The binder covers a run of strands on the target, together with neighbouring loops and a short helix near the N-terminus, a surface that mixes hydrophobic and charged side chains. The target is an ATPase F1/V1/A1 complex alpha/beta subunit N-terminal domain-containing protein, possibly just one domain of it, and the binder is a 122-residue nanobody.

Target sequence: MEFPHLKKNLGCITQIIGPVLDVAFPPGKMPNIYNALVVKGRDTVGKEINVTCEVQQLLGNNHVRAVAMSATDGLTRGMEVIDTGAPLSVPVGGATLG

Starting nanobody: QVQLQESGGGLVQAGGSLRLSCAVSGSSFSIISIDWYRQAPGKQRELVASLFVAGITPYADSVKGRFTITRDNAKNTVYLQMNSLKPEDTAVYYCHADVSDRRTGRYIDDYWGQGTQVTVSS

Co-folded model of the target and the binder:
């Protein structure tokens, strides 16, 4: 491992309730609130899972709570989660809020 | 095994543009992200841009608005379009991949290309 400080920050799902995921990360490597997270895994029919989540809350005890931006069907405890290190990209100046 | 081959580096005047290519071949793994890093002489290697499988593309603050990472799936190639180049962008640029086990989805390893030199003259 040539550059350990350059490795992506990996956590794992510890709880799933509807669109809400609790995710554990290594001590000292906690994602920031609003960081985009990516869940990797396979569902029961072998389809790759690529679910994007956003960190909403730091829970303490090396856990965060995140909200999935798409369906959580097929997600299970123990699946790995990658912290992208950046918030979700949202077009600014073009968004209209009613 | 994932193999990464960079190309497109060279000498360019400040204000100019270059497009780097990273050809991705060979795989018994699922790609998590393809990334570009750079390393200037005497400095630590730093992340420039990433393309995550979910389409998220974070950029280093120093390159936001000037650099764009994209993918051509038909060619299995990831590009880094570099516009408005500055002398401080001079570095060796490396393509990098993080991969997961195709069976389990778990992260297992990363791979580096050999690098391509970009030199921006004033």
């Amino acid at each position: 491992m040539e550059f350990p400080h350059l490795k992506k920050n990996l956590g794992c799902i510890t709880q799933i309730i509807g669109p809400v995921l609790d995710v554990a990360f290594p001590p000292g490597k906690m994602p920031n609130i609003y960081n985009a997270l990516v869940v990797k895994g396979r569902d029961t029919v072998g389809k790759e899972i690529n679910v994007t989540c956003e960190v909403q809350q730091l829970l303490g005890n090396n856990h965060v709570r995140a909200v999935a931006m798409s369906a959580t069907d097929g997600l299970t405890r123990g699946m790995e989660v990658i912290d992208t290190g950046a918030p979700l990209s949202v077009p600014v100046g073009g968004a209209t809020l009613g | 095994q994932v193999q990464l081959q960079e190309s497109g580096g060279g000498l360019v005047q400040a204000g100019g543009s270059l497009r780097l290519s990273c050809a991705v071949s060979g795989s018994s793994f699922s790609i998590i992200s393809i990334d570009w890093y750079r390393q200037a002489p005497g400095k630590q290697r730093e992340l420039v841009a990433s393309l995550f499988v979910a389409g998220i593309t974070p950029y280093a603050d120093s390159v936001k608005g000037r650099f764009t990472i994209t993918r051509d799936n038909a060619k299995n190639t990831v590009y880094l379009q570099m516009n408005s180049l500055k002398p401080e962008d001079t570095a060796v640029y490396y393509c990098h991949a993080d991969v997961s086990d195709r069976r389990t989805g778990r992260y297992i390893d990363d791979y580096w290309g050999q690098g391509t030199q970009v030199t921006v003259s004033s």

The structures here are computed models, so every effect on binding is a prediction rather than a measurement. Residues are numbered sequentially along each chain, not by an antibody scheme. Each round mutates the running best, initially the starting nanobody.

## Round 1: Y107N

Tyr107 in CDR3 hydrogen-bonds to target Lys7 and rests against Lys7 and Leu10. With Y107N, computed binding is essentially unchanged, and the starting design stays. Asn107 loses those contacts but keeps a backbone hydrogen bond to target Glu80. Binder Ile108 now meets target Leu10, which may compensate.

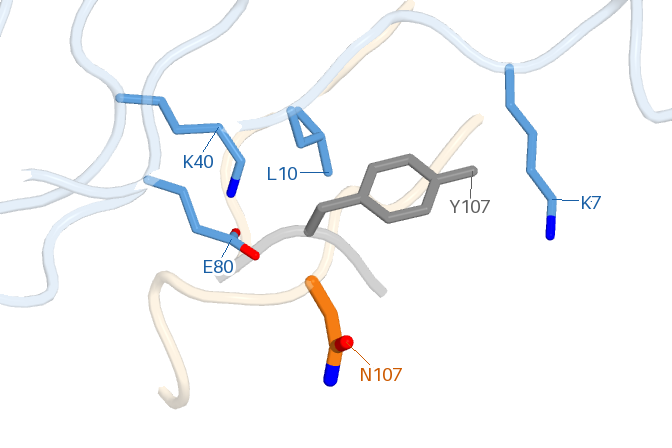
Y107N with target Lys7, Leu10, Lys40 and Glu80, showing the old side chain in gray, the new one in orange and target residues in blue. These views use one predicted model apiece and draw its polar contacts as dashes; the text counts only contacts that most of the models share.

## Round 2: S50K

S50K replaces a CDR2 serine that just grazes target Lys8. Predicted affinity decreases sharply, and the mutation is dropped. No reliable pose emerges, but a lysine here probably crowds and repels Lys8, which forms salt bridges with binder Asp35 and Asp98.

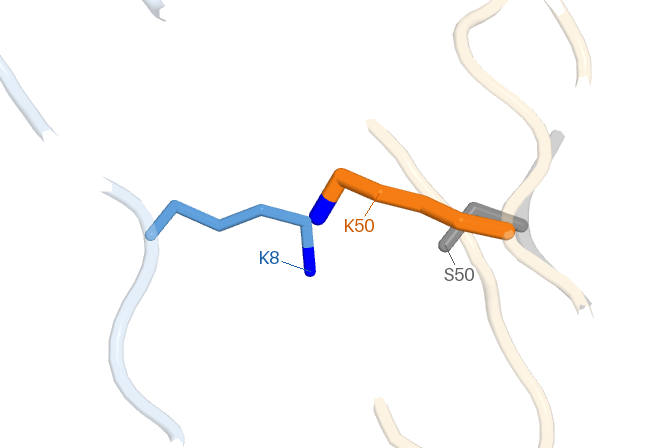
S50K laid onto the earlier pose, beside target Lys8.

## Round 3: R106L

Arg106 in CDR3 lies against target Glu80, and R106L swaps it for leucine. The modelled interaction gets weaker, so arginine stays. The variant's placement is uncertain, though losing a positive charge beside a glutamate is a plausible cost.

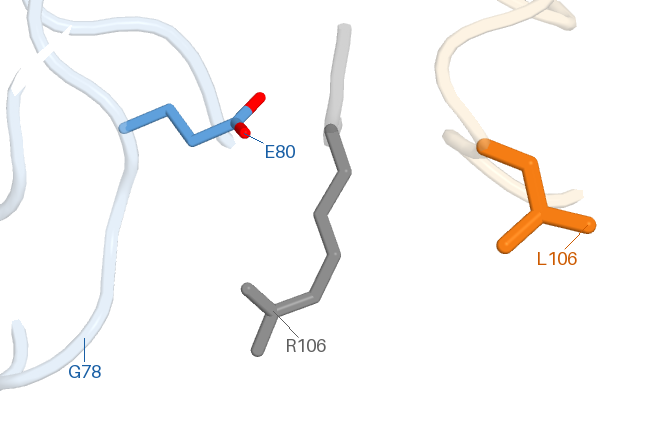
R106L laid onto the earlier pose, with target Gly78 and Glu80.

## Round 4: S50R

S50R puts arginine where binder Ser50 brushes target Lys8. Computed binding goes down steeply, and serine is retained. There is no dependable pose to inspect; as with lysine, length and positive charge are the likely problems.

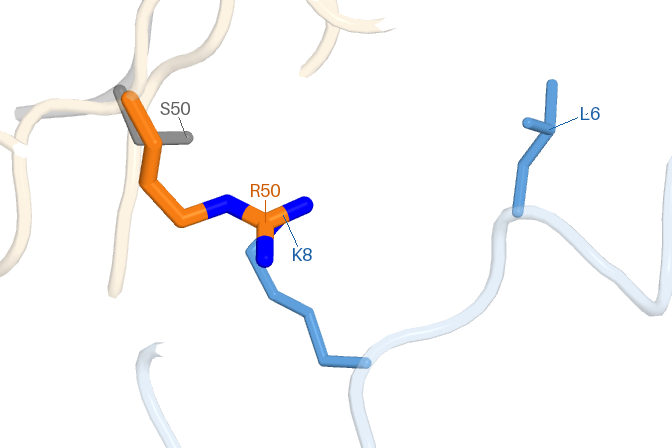
S50R laid onto the earlier pose, with target Leu6 and Lys8.

## Round 5: T57R

T57R changes a CDR2 threonine that has no consistent contact with the target. Predicted affinity decreases, leaving the running best as it was. The variant cannot be placed reliably, and the contacts offer no explanation.

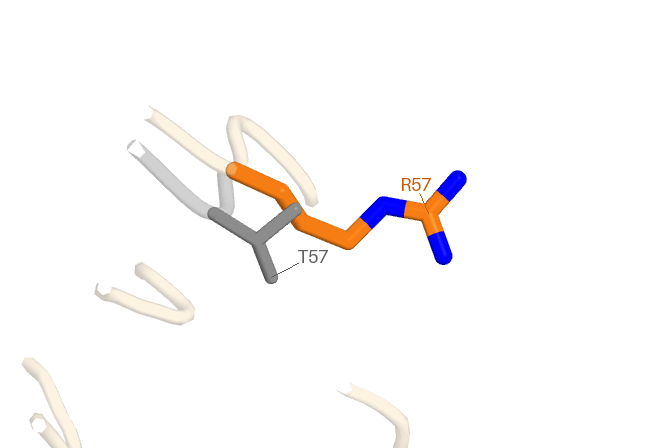
T57R, with no target residue near enough to draw.

## Round 6: T57I and Y59I

T57I and Y59I put isoleucine at two CDR2 positions, neither in steady contact with the target. The modelled interaction gets much stronger, and this becomes the running best.

Ile57 only skims target Ser89, and Ile59 has no lasting partner. Elsewhere, binder Asp109 gains a salt bridge to target Lys7, while binder Tyr37 loses its hydrogen bond to the backbone of target Leu6. These changes hardly explain so large a gain. The effect may be indirect, and neither mutation can be credited alone.

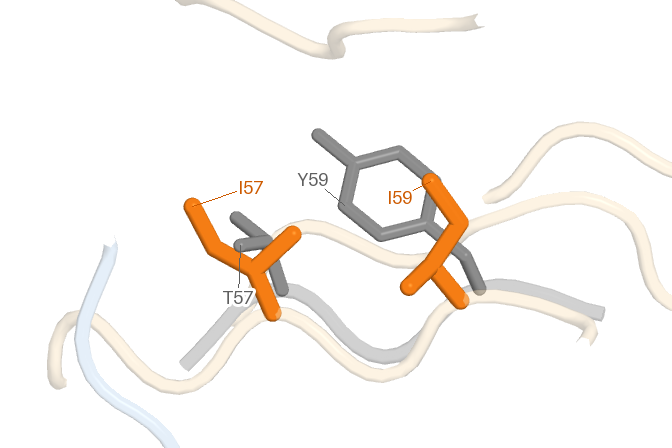
T57I and Y59I, with no target residue near enough to draw.

## Round 7: S50R

S50R is now made in the design carrying both isoleucines, where Ser50 still lightly touches target Lys8. Predicted affinity again decreases greatly, and the mutation is discarded. The pose is unresolved, suggesting that the same conflict with Lys8 persists.

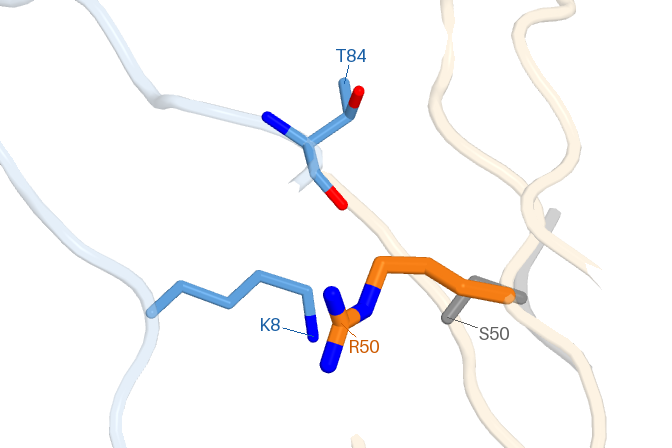
S50R laid onto the earlier pose, with target Lys8 and Thr84.

## Round 8: S33D

Ser33 in CDR1 hydrogen-bonds to target Lys8, and S33D gives it a negative charge. Computed binding goes far down, so Ser33 remains. No trustworthy pose results. With binder Asp35 and Asp98 already around this lysine, a third carboxylate may bring more repulsion and desolvation cost than attraction.

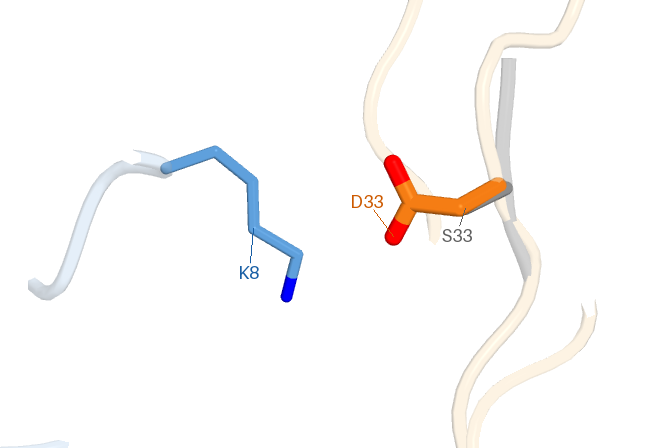
S33D beside target Lys8.

## Round 9: S50W and P58A

S50W enlarges the serine at the edge of target Lys8, while P58A replaces a CDR2 proline resting on target Ala86. Together they make the modelled interaction much weaker, and neither is kept. The pose is uncertain. Crowding at position 50 would fit the lysine and arginine results, but P58A may contribute.

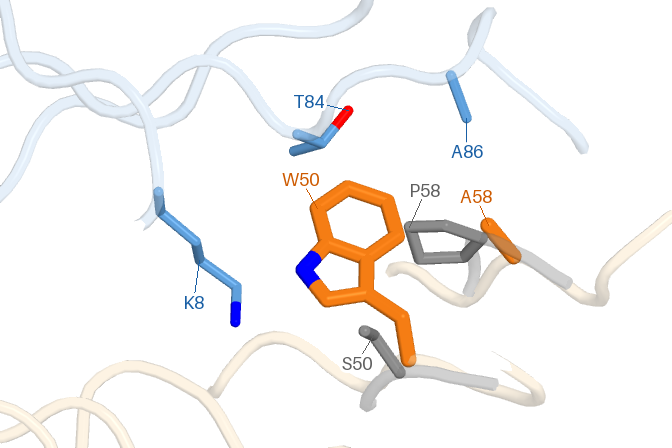
S50W and P58A laid onto the earlier pose, with target Lys8, Thr84 and Ala86.

## Round 10: D35S and Y107F

D35S replaces the CDR1 aspartate paired with target Lys8. Y107F takes the hydroxyl off Tyr107, which contacts target Leu10 and makes a backbone hydrogen bond to target Glu80. Predicted affinity decreases heavily, and both are dropped. No clear pose is found. Since position 107 tolerates asparagine, removing the salt bridge is the likelier cause, though it is not tested alone.

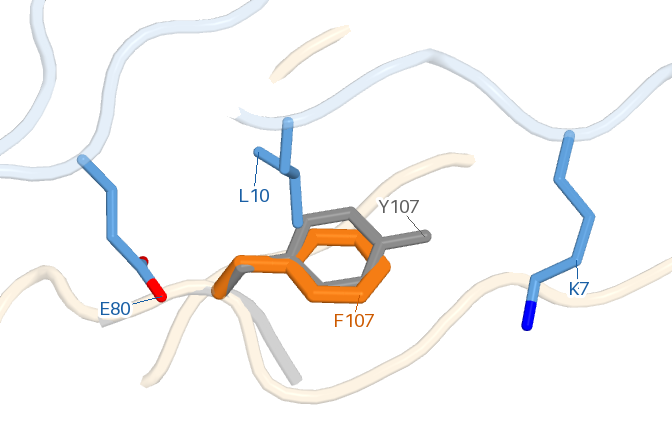
Y107F with target Lys7, Leu10 and Glu80.

## Round 11: A54E

Ala54 in CDR2 sits against target Val38, and A54E makes it longer and acidic. Computed binding goes up, and the mutation joins the running best. Glu54 keeps the Val38 contact, reaches target Asn50 and forms a salt bridge with target Lys40. Its added reach and complementary charge probably both help.

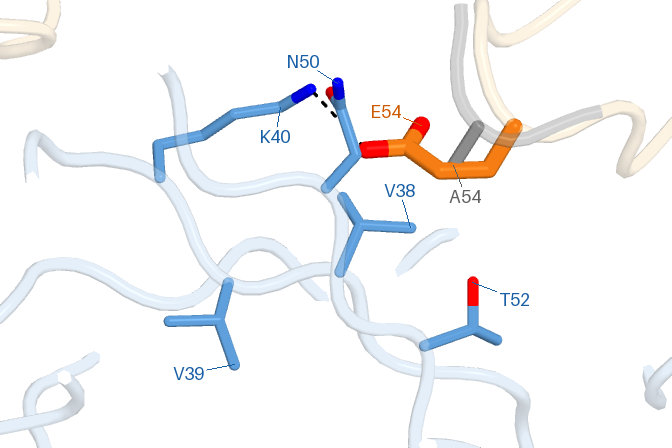
A54E with target Val38, Val39, Lys40, Asn50 and Thr52.

## Round 12: I32D

I32D replaces a CDR1 isoleucine nestled against target Lys40 and Ile82. The modelled interaction gets far weaker, so isoleucine stays. Asp32 touches both residues and even adds a salt bridge to Lys40. That pairing apparently cannot repay the cost of putting a charge against hydrophobic Ile82.

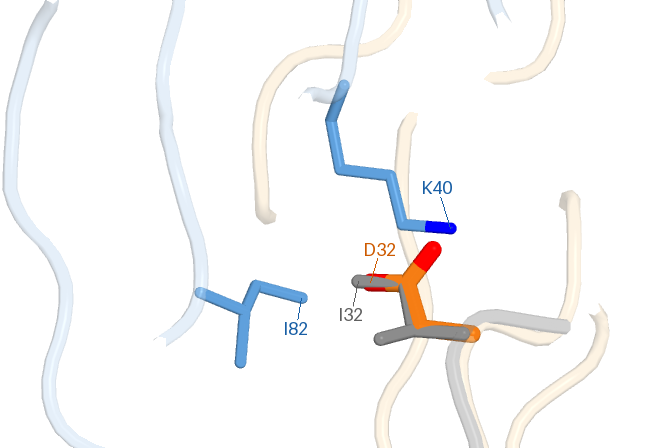
I32D with target Lys40 and Ile82.

## Round 13: P58N

Binder Pro58 now lies against target Thr84 and Ala86. With P58N, predicted affinity increases, and the mutation is carried forward. Asn58 keeps the Ala86 contact and hydrogen-bonds to the backbone of Thr84. Proline's side chain cannot make such a bond, which may outweigh a salt bridge lost between binder Asp110 and target Lys7.

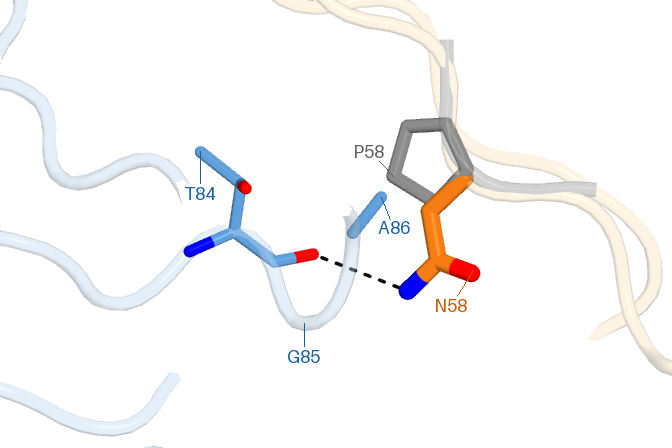
P58N with target Thr84, Gly85 and Ala86.

## Round 14: V53P and I59Y

V53P changes a CDR2 valine in marginal contact with target Lys40 and Asn50, and I59Y restores tyrosine where isoleucine has no steady partner. The modelled interaction gets stronger, and both enter the running best.

Pro53 fits against target Val38 and Asn50, while Tyr59 remains unengaged. Target Lys40 trades its contact with binder Ile32 and its salt bridge with Glu54 for hydrogen bonds to binder Ser30 and Ile31. Binder Phe52 also reaches target Ile82. Proline may reshape the loop favourably, but the two mutations are not separated.

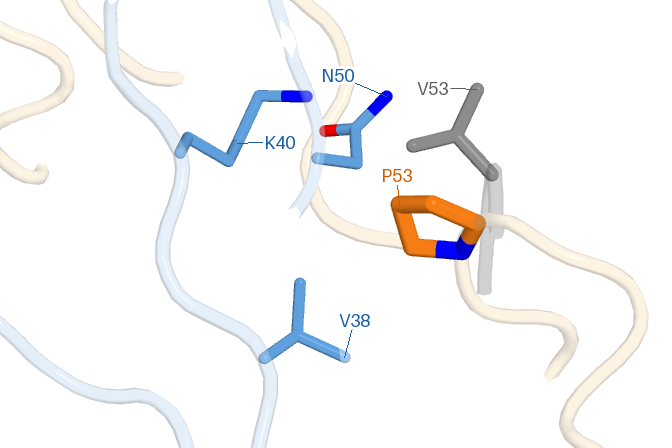
V53P with target Val38, Lys40 and Asn50.

## Round 15: G105S

G105S adds a side chain to a CDR3 glycine that grazes target Lys40 and Glu80. Computed binding goes down, and glycine is retained. Ser105 finds no stable partner, and contacts shift elsewhere: target Lys40 exchanges binder Ser30 for Phe29 and Ile32, and binder Phe52 leaves target Ile82. Glycine may permit a loop shape that seats the binder better.

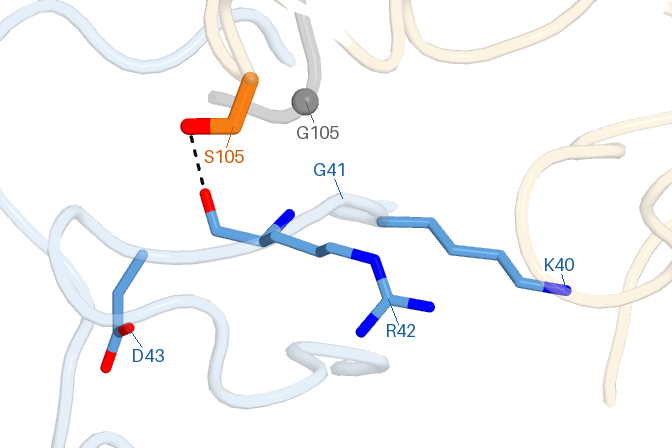
G105S with target Lys40, Gly41, Arg42 and Asp43.

## Round 16: P53T and E54D

P53T replaces the proline lying on target Val38 and Asn50, and E54D shortens a glutamate that now only brushes target Asn50 and Thr52. A large decrease in predicted affinity follows, and the pair is discarded. Asp54 hydrogen-bonds to target Thr52, but Thr53 makes no steady contact, and binder Ser30 and Ile31 lose their bonds to target Lys40. Losing proline's packing and rigidity could explain this, although E54D may share the blame.

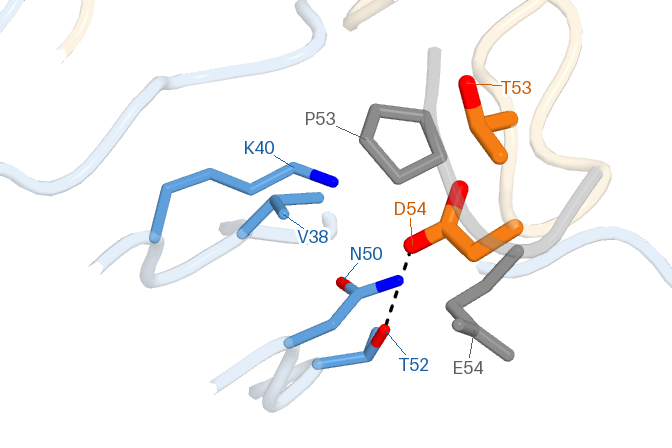
P53T and E54D with target Val38, Lys40, Asn50 and Thr52.

## Round 17: F52T

Phe52 in CDR2 presses against target Lys8, Ile82 and Thr84, and F52T removes its ring. Computed binding goes down sharply, so phenylalanine stays. The model gives no reliable pose, but threonine is probably too small to span that patch.

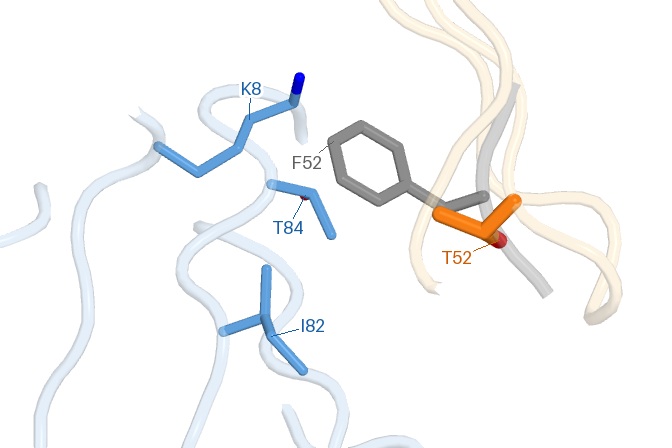
F52T laid onto the earlier pose, with target Lys8, Ile82 and Thr84.

## The resulting design

The overall best comes from round 14 and carries V53P, A54E, T57I and P58N, all in CDR2. Its predicted affinity is far above that of the starting nanobody, and its interface is modelled with confidence.

Final sequence: QVQLQESGGGLVQAGGSLRLSCAVSGSSFSIISIDWYRQAPGKQRELVASLFPEGIINYADSVKGRFTITRDNAKNTVYLQMNSLKPEDTAVYYCHADVSDRRTGRYIDDYWGQGTQVTVSS

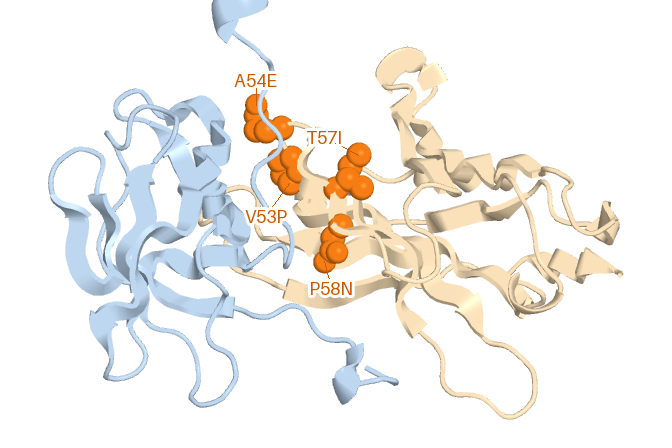
The whole final complex, with the target in pale blue, the binder in pale orange and side chains that differ from the start as orange spheres.

## What this target wants

The predictions favour a binder that surrounds target Lys8 with two acids, Asp35 and Asp98, a neutral hydrogen-bonding Ser33 and a small Ser50. They also favour hydrophobic cover nearby: binder Ile32 and Phe52 on target Ile82, and Phe52 and Ile56 on target Thr84. Framework Tyr37, Arg45 and Trp112 cover the patch formed by target Phe3 and Leu6, though these three, like Ile56, are untested.

In CDR2, the preferred combination has proline at 53 against target Val38 and Asn50, glutamate at 54, isoleucine at 57 and asparagine at 58 bonding to the target backbone. In CDR3, the models prefer glycine at 105 and arginine at 106 beside target Glu80, while position 107 tolerates asparagine with its backbone bond intact.

The predictions argue against bulky or positive side chains at binder position 50, aspartate at 32 or 33, and a small polar residue at 52. A nearby target lysine is not reason enough to add an acid, since a new salt bridge can accompany much weaker computed binding.